Student: The target is a Dyadobacter cAMP-binding domain, from CRP or a regulatory subunit of cAMP-dependent protein kinases.

Target sequence: MENLYAYIRLHHPEISDKNWESLKKVLTVRRYQKGESLLKTGELCQSIFFIESGYCRAVYHHEGQELNTNFYFENELATNIRSLKQGKGSEYAILAEEDLEAIIFDKDRLYELFSRSSEIDAMGRKLMEGVLARQEEQAKLFQFDTAQKRYDYMIKIQPQVIERVPLEHIASYLGISLDTLLRIHQGN

Starting binder sequence: MSWDAIYEIFREIPYLLYKLRRAMRNGDDDYPDILREILRLVQEARDEFKDFDEDDDDDDRDDDDDDD

Predicted structure:
């Protein structure tokens, strides 16, 4: 819980001890083995996952191929917000790529806390502002006109990707072929 | 802003990012249009979050009761 507390205080430094204790009561901890799903394609998403250790990826399956859209490392939040709200099955899976431990927020219990505590509600909104900033960074990646520039920007904003993620998954994430990515490595 | 409004903003951006990656991998020429839509939605979300940081409470006027 120390990592989650630090993460929350980074975004909402004024969280009270009372509201922190209330938040902890709606949390559970779960361990996942490498290859295990945090969320399956078609499954209703009812949880938000804070990654304590390990990493996972968000992956769509399209025409027999995997398209990787996110990598979530330690101290990051993973979920499917569309599935959480609409109650429809998730269009992507979240897969553990290492043995992984997550702190899990139950949607319904978390929403109850939002309704009872304006501080916890404000905290949640601040965390969502961080999620938007990450989506904006991903969009900016695709403003670059060469694969080399996109690769360099990715390393700048998420340096753990090159250390931990297989090149095949990185190529998918950058929207380029593996052959193109291998040429970038060779020329740099 | 309401949690419903937050949901609507975050519903489309991840799906459009997926479509953008698919278009680029396949060599489709429509990815600039997809990117423009993503950036538009991001800016709209930024504007909504600015309003969230206001000092003022956004009390509705209809519930103010000065009859006391």
């Amino acid at each position: 819980m120390e990592n989650l507390y630090a993460y929350i205080r980074l975004h909402h430094p004024e969280i009270s001890d009372k509201n922190w204790e209330s938040l902890k009561k709606v949390l559970t901890v779960r361990r996942y083995q490498k290859g295990e799903s945090l969320l399956k394609t078609g499954e209703l998403c009812q949880s938000i996952f804070f990654i304590e250790s390990g990493y996972c990826r968000a992956v769509y399956h399209h025409e027999g191929q995997e398209l990787n859209t996110n990598f979530y490392f330690e101290n990051e939040l993973a979920t499917n917000i569309r599935s959480l709200k609409q109650g429809k099955g998730s269009e992507y899976a979240i897969l553990a790529e290492e043995d992984l431990e997550a702190i899990i927020f139950d949607k319904d219990r978390l929403y109850e806390l939002f309704s009872r505590s304006s501080e916890i509600d404000a905290m949640g909104r601040k965390l969502m502002e961080g999620v938007l900033a990450r989506q904006e960074e991903q969009a900016k990646l695709f403003q670059f006109d060469t694969a080399q520039k996109r690769y360099d920007y990715m390393i700048k904003i998420q340096p753990q990707v090159i250390e931990r993620v297989p090149l095949e998954h990185i190529a998918s994430y950058l929207g380029i072929s593996l052959d193109t990515l291998l040429r970038i490595h060779q020329g740099n | 802003m309401s949690w419903d409004a937050i949901y609507e903003i975050f519903r489309e951006i991840p799906y459009l990012l997926y479509k953008l990656r698919r278009a680029m991998r396949n060599g489709d020429d429509d990815y600039p249009d997809i990117l423009r839509e993503i950036l538009r939605l991001v800016q709209e979300a930024r504007d909504e979050f600015k309003d969230f940081d206001e000092d003022d409470d956004d009390d509705d006027r209809d519930d103010d009761d000065d009859d006391d």

Tutor: All structures and effects on binding here are computed predictions, not measurements.

Student: What do p.Arg11Ala and p.Asp65Tyr do to the starting binder?

Tutor: Together they are predicted to be helpful, and both carry forward. In the binder's first helix, Arg11 lies against target Arg82 and Gln86, while alanine keeps only Arg82. Removing a positive charge beside another may ease repulsion. Loop position 65 has no lasting target contact either way, but neither swap is tested alone.

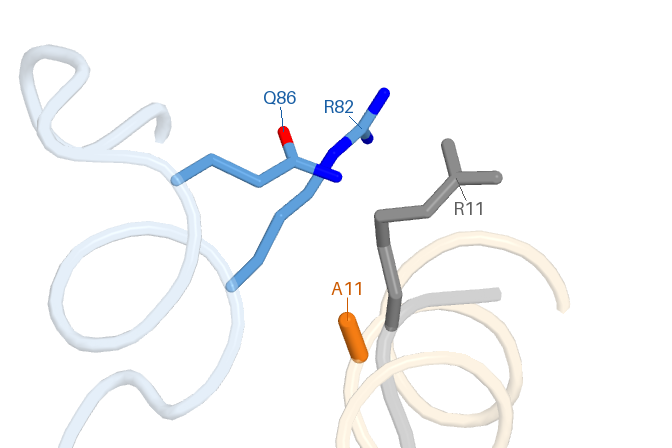
The p.Arg11Ala swap, with the old side chain gray, the new one orange, and target Arg82 and Gln86 blue. Throughout, dashed lines are the polar contacts of just the one model drawn; the text follows the consensus of the predictions, so the two can differ.

Student: How does p.Ile13Thr fare on top of that?

Tutor: It is predicted to be harmful and is dropped. Both side chains rest on target Gln135 from the first helix. Threonine is smaller and more polar, so it may cover that surface less well.

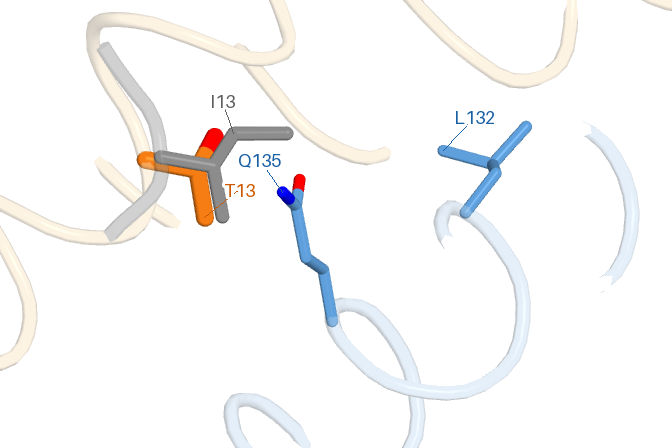
The p.Ile13Thr swap beside target Leu132 and Gln135.

Student: What about p.Trp3Met with p.Asp56Glu?

Tutor: The pair is predicted to be harmless, but brings no gain and is not kept. Near the binder's N-terminus, Trp3 hydrogen-bonds to target Asp121 and covers Gly124, Arg125 and Met128, whereas methionine reaches only Arg125. Either acid at binder loop position 56 forms a salt bridge with that arginine. The contacts don't explain why the smaller footprint costs nothing.

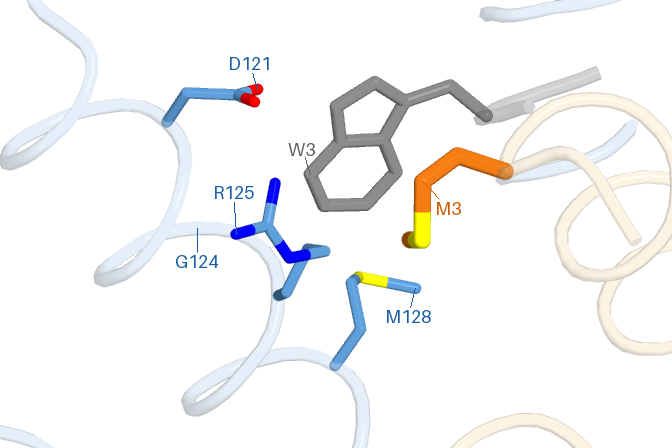
The p.Trp3Met swap near target Asp121, Gly124, Arg125 and Met128.

Student: And p.Tyr18Val with p.Leu35Ala?

Tutor: This combination is predicted to be harmful, so both are discarded. Binder Tyr18 spans target Tyr60 and Leu67, two strand residues, and valine loses Leu67. In the second helix, Leu35 meets target Ala139, Phe142 and Gln143, while alanine retains only Phe142. New contacts elsewhere apparently fail to make up for the lost packing.

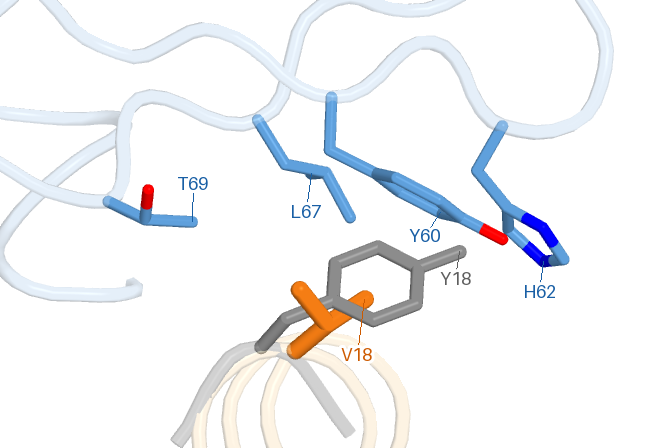
The p.Tyr18Val swap among target Tyr60, His62, Leu67 and Thr69.

Student: What happens with p.Arg21Lys and p.Met24Ile?

Tutor: They are predicted to be harmless, leaving the best design so far unchanged. Both sit late in the first helix. Like arginine, lysine contacts target Phe142 and Tyr173 and hydrogen-bonds to the Tyr173 backbone, and it adds bonds to the Asn68 and Thr69 backbones. Isoleucine keeps methionine's contact with target Phe142 and adds Gly175. Each swap preserves the side chain's character, which may explain the tie.

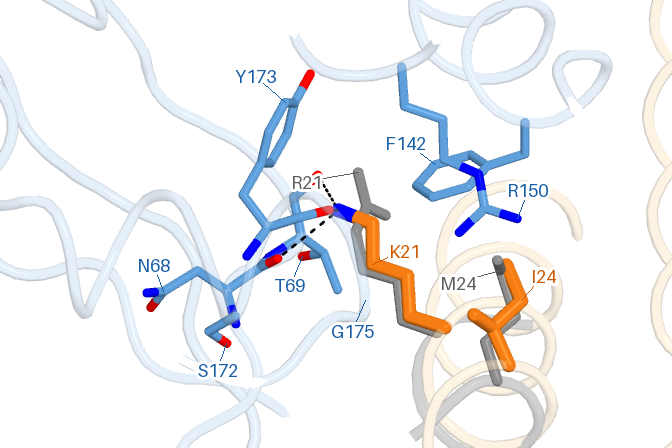
The p.Arg21Lys and p.Met24Ile swaps near target Asn68, Thr69, Phe142, Tyr173 and Gly175.

Student: How does the design with p.Phe52Leu compare?

Tutor: That swap is predicted to be harmless and is not adopted. Phe52, in the second helix, leans on target Arg125, which leucine only grazes. The ring seems to contribute little.

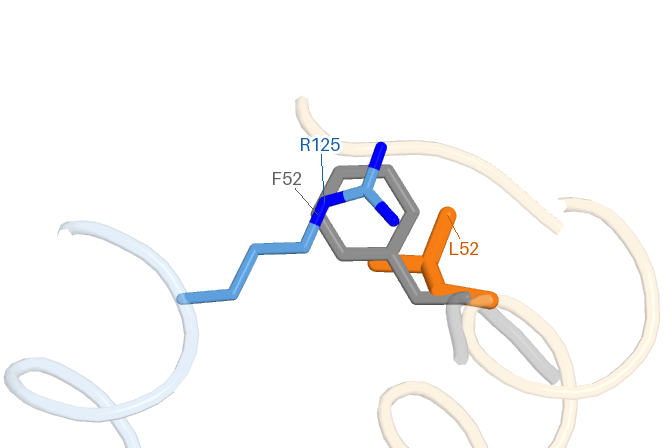
The p.Phe52Leu swap beside target Arg125.

Student: What comes of p.Phe10Leu with p.Met24Asn?

Tutor: They are predicted to be very helpful, and this becomes the best design so far. In the first helix, leucine keeps phenylalanine's contacts with target Ile81, Met128 and Leu132, and its backbone gains a hydrogen bond to Gln135. Asparagine stays on target Phe142 and adds hydrogen bonds to Arg150 and the Gly175 backbone. A better fit in the hydrophobic patch, the new polar bonds, or both could be responsible.

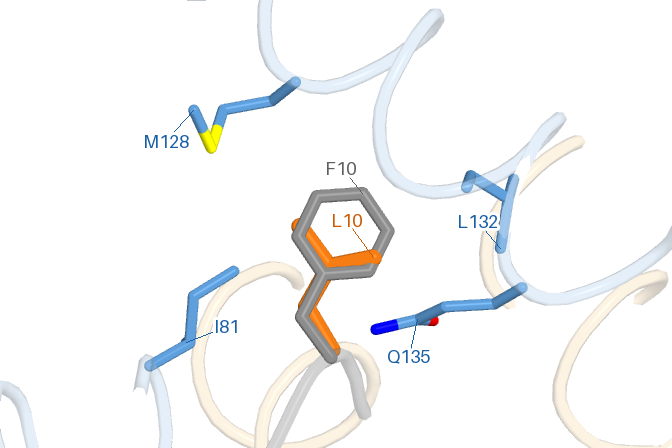
The p.Phe10Leu swap among target Ile81, Met128, Leu132 and Gln135.

Student: From there, what about p.Tyr7Ala and p.Glu12Leu?

Tutor: These are predicted to be harmless, and neither is retained. Alanine still touches target Lys85, as tyrosine does. Binder Glu12 forms a salt bridge with target Arg82, while leucine finds no steady partner, so that bridge appears dispensable.

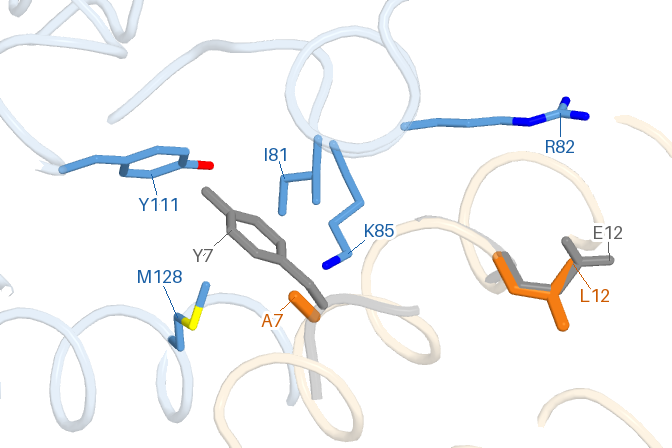
The p.Tyr7Ala and p.Glu12Leu swaps near target Ile81, Arg82 and Lys85.

Student: And p.Tyr7Trp?

Tutor: It is also predicted to be harmless, so tyrosine stays. The larger ring extends the contact from target Lys85 to Ile81 and Met128, without benefit. This spot early in the first helix seems tolerant of size.

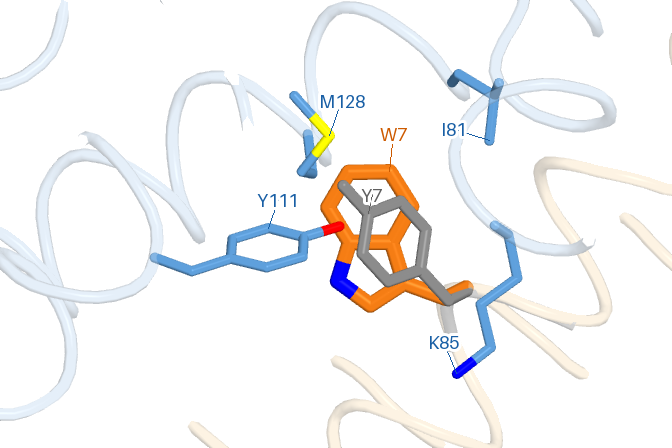
The p.Tyr7Trp swap among target Ile81, Lys85, Tyr111 and Met128.

Student: What do p.Glu12Trp and p.Ile13Asn do?

Tutor: They are predicted to be very harmful and are rejected. Tryptophan loses the bridge to target Arg82, and asparagine only brushes target Leu132 and Gln135, where isoleucine sits against Gln135. Since losing the bridge is tolerated with leucine, and threonine at 13 is unfavorable alone, position 13 is the likelier cause. Tryptophan could still contribute.

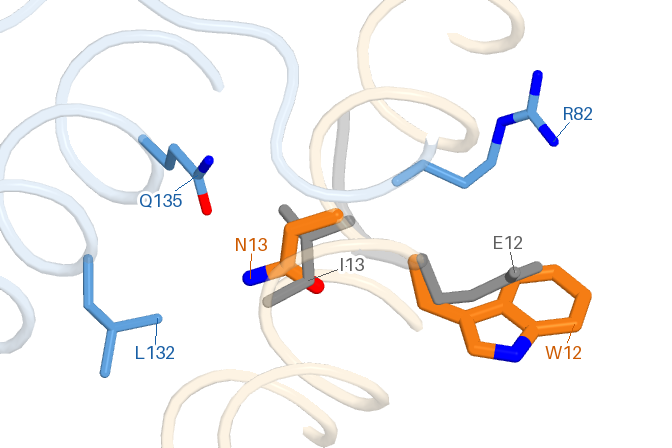
The p.Ile13Asn and p.Glu12Trp swaps near target Arg82, Leu132 and Gln135.

Student: How about p.Asn24Ser with p.Asp56Lys?

Tutor: The prediction is that they are harmless, and the best design so far stands. Serine preserves asparagine's contact with target Phe142 and its bonds to Arg150 and the Gly175 backbone, suggesting either small polar residue serves. Lysine replaces a salt bridge to target Arg125 with neighboring like charges, which a flexible loop may accommodate.

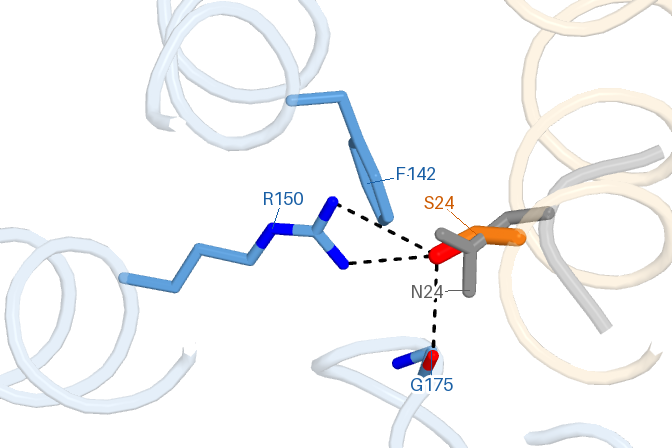
The p.Asn24Ser swap beside target Phe142, Arg150 and Gly175.

Student: What is the effect of p.Ala11Asn with p.Arg21Met?

Tutor: It is predicted to be strongly harmful, and neither swap survives. Binder Ala11 now touches target Ile81 and Arg82, and asparagine loses Ile81. Methionine keeps arginine's packing against target Thr69, Phe142 and Tyr173 and adds Leu67, but loses the hydrogen bonds to Gln138 and the Tyr173 backbone. The Gln138 bond also vanishes in harmless designs, while the tolerated lysine keeps the backbone bond. That points to the backbone bond, though position 11 may share the blame.

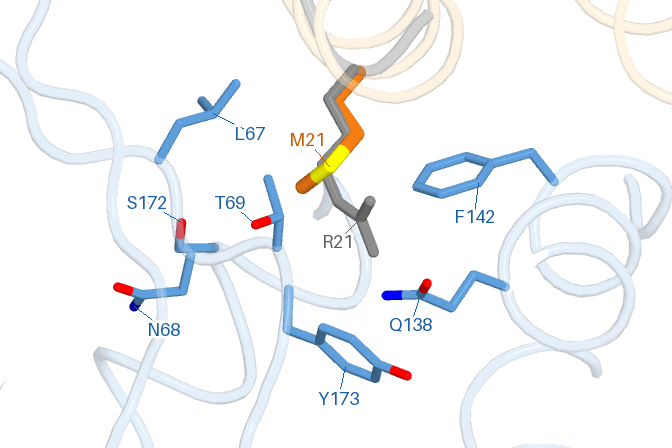
The p.Arg21Met swap near target Leu67, Thr69, Gln138, Phe142 and Tyr173.

Student: What about p.Phe49Tyr?

Tutor: This swap is predicted to be helpful and joins the best design so far. In the second helix, phenylalanine lies across target Arg125, Met128, Glu129 and Leu132. Tyrosine gives up Met128 but hydrogen-bonds to the Arg125 and Glu129 backbones, so its hydroxyl plausibly anchors the ring. Contacts shift elsewhere too: binder Met1 reaches target Tyr111 and Phe114, and binder Ser2 bonds to target Asp121.

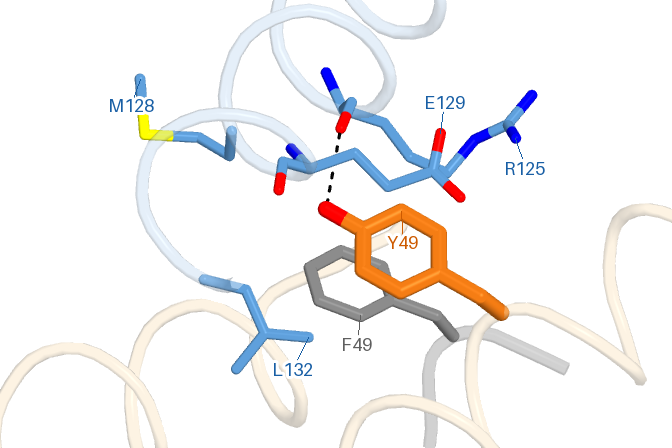
The p.Phe49Tyr swap among target Arg125, Met128, Glu129 and Leu132.

Student: And p.Tyr18Lys with p.Arg61Gln?

Tutor: Predicted to be harmful, this pair is left behind. Lysine keeps target Tyr60 and gains a salt bridge with Glu91, but loses Leu67, just as valine does. Binder position 61 has no stable target contact before or after. The new charge pair seems a poor substitute for a ring covering both strand residues.

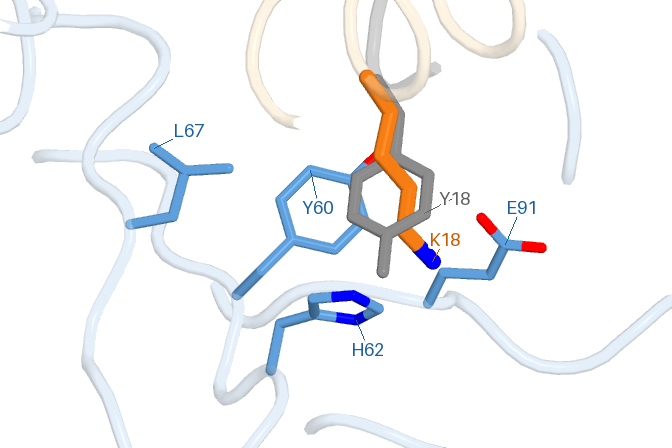
The p.Tyr18Lys swap near target Tyr60, His62, Leu67 and Glu91.

Student: How do p.Trp3Ala and p.Asp53Glu fare?

Tutor: They are predicted to be harmful and are not kept. Alanine retains target Arg125 but loses tryptophan's hold on Phe114, Asp121, Gly124 and Met128. Binder Asp53 has no steady partner, while glutamate bridges to target Lys126 and approaches the like-charged Glu129. Either swap could be responsible, especially as methionine at 3 sheds similar contacts without penalty in an earlier design.

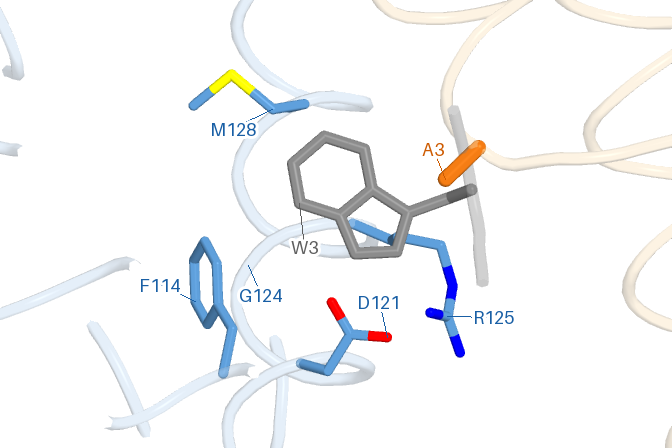
The p.Trp3Ala swap among target Phe114, Asp121, Gly124, Arg125 and Met128.

Student: What happens with p.Pro14Phe and p.Leu39Ile?

Tutor: Together they are predicted to be very harmful, so both are dropped. Binder Pro14 only skims target Tyr60 and Gln135, while phenylalanine presses against Ile81, Val131 and Gln135. In the second helix, isoleucine firms up leucine's faint contact with target Gln143. These added contacts don't explain the loss, though a bulky ring might disturb how the first helix sits.

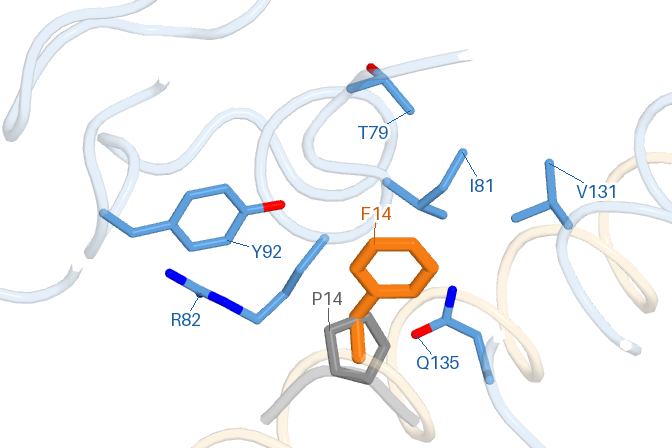
The p.Pro14Phe swap near target Ile81, Val131 and Gln135.

Student: Which design is best overall?

Tutor: The one carrying p.Phe10Leu, p.Arg11Ala, p.Met24Asn, p.Phe49Tyr and p.Asp65Tyr. It is predicted to be far better than the start, with a confidently modelled interface.

Its sequence is: MSWDAIYEILAEIPYLLYKLRRANRNGDDDYPDILREILRLVQEARDEYKDFDEDDDDDDRDDDYDDD

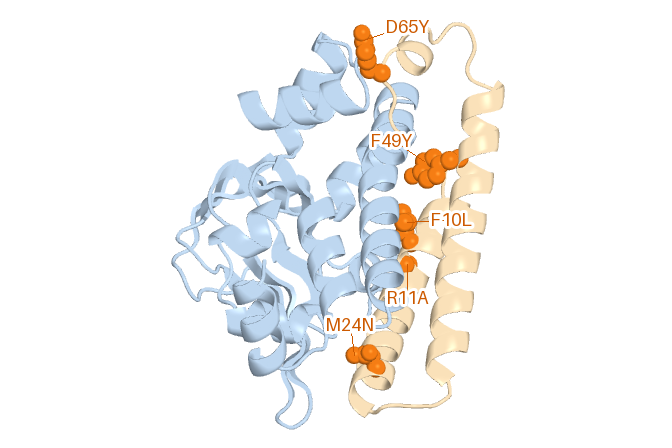
The final complex, with the target pale blue, the binder pale orange, and side chains that differ from the start as orange spheres.

Student: So what does this target want from a binder?

Tutor: The predictions favor nonpolar packing along the target helix running from Met128 to Phe142, with hydrogen bonds at either end. On the binder, that means leucine at 10, isoleucine at 13 and probably leucine at 35, with a small residue at 11 and a ring at 18 over target Tyr60 and Leu67. For hydrogen bonds, they favor arginine or lysine at binder position 21, asparagine or serine at 24, and tyrosine at 49, all able to reach target backbone. Of these preferences, only those at 13 and 49 rest on single swaps.

Binder positions 7, 52 and 56 look tolerant. The predictions discourage small polar residues at 13 and, less certainly because the swaps are paired, bulk at 14, alanine at 3, and losing the ring at 18 or the hydrogen-bond donor at 21. Extra contacts or salt bridges alone do not reliably improve predicted binding.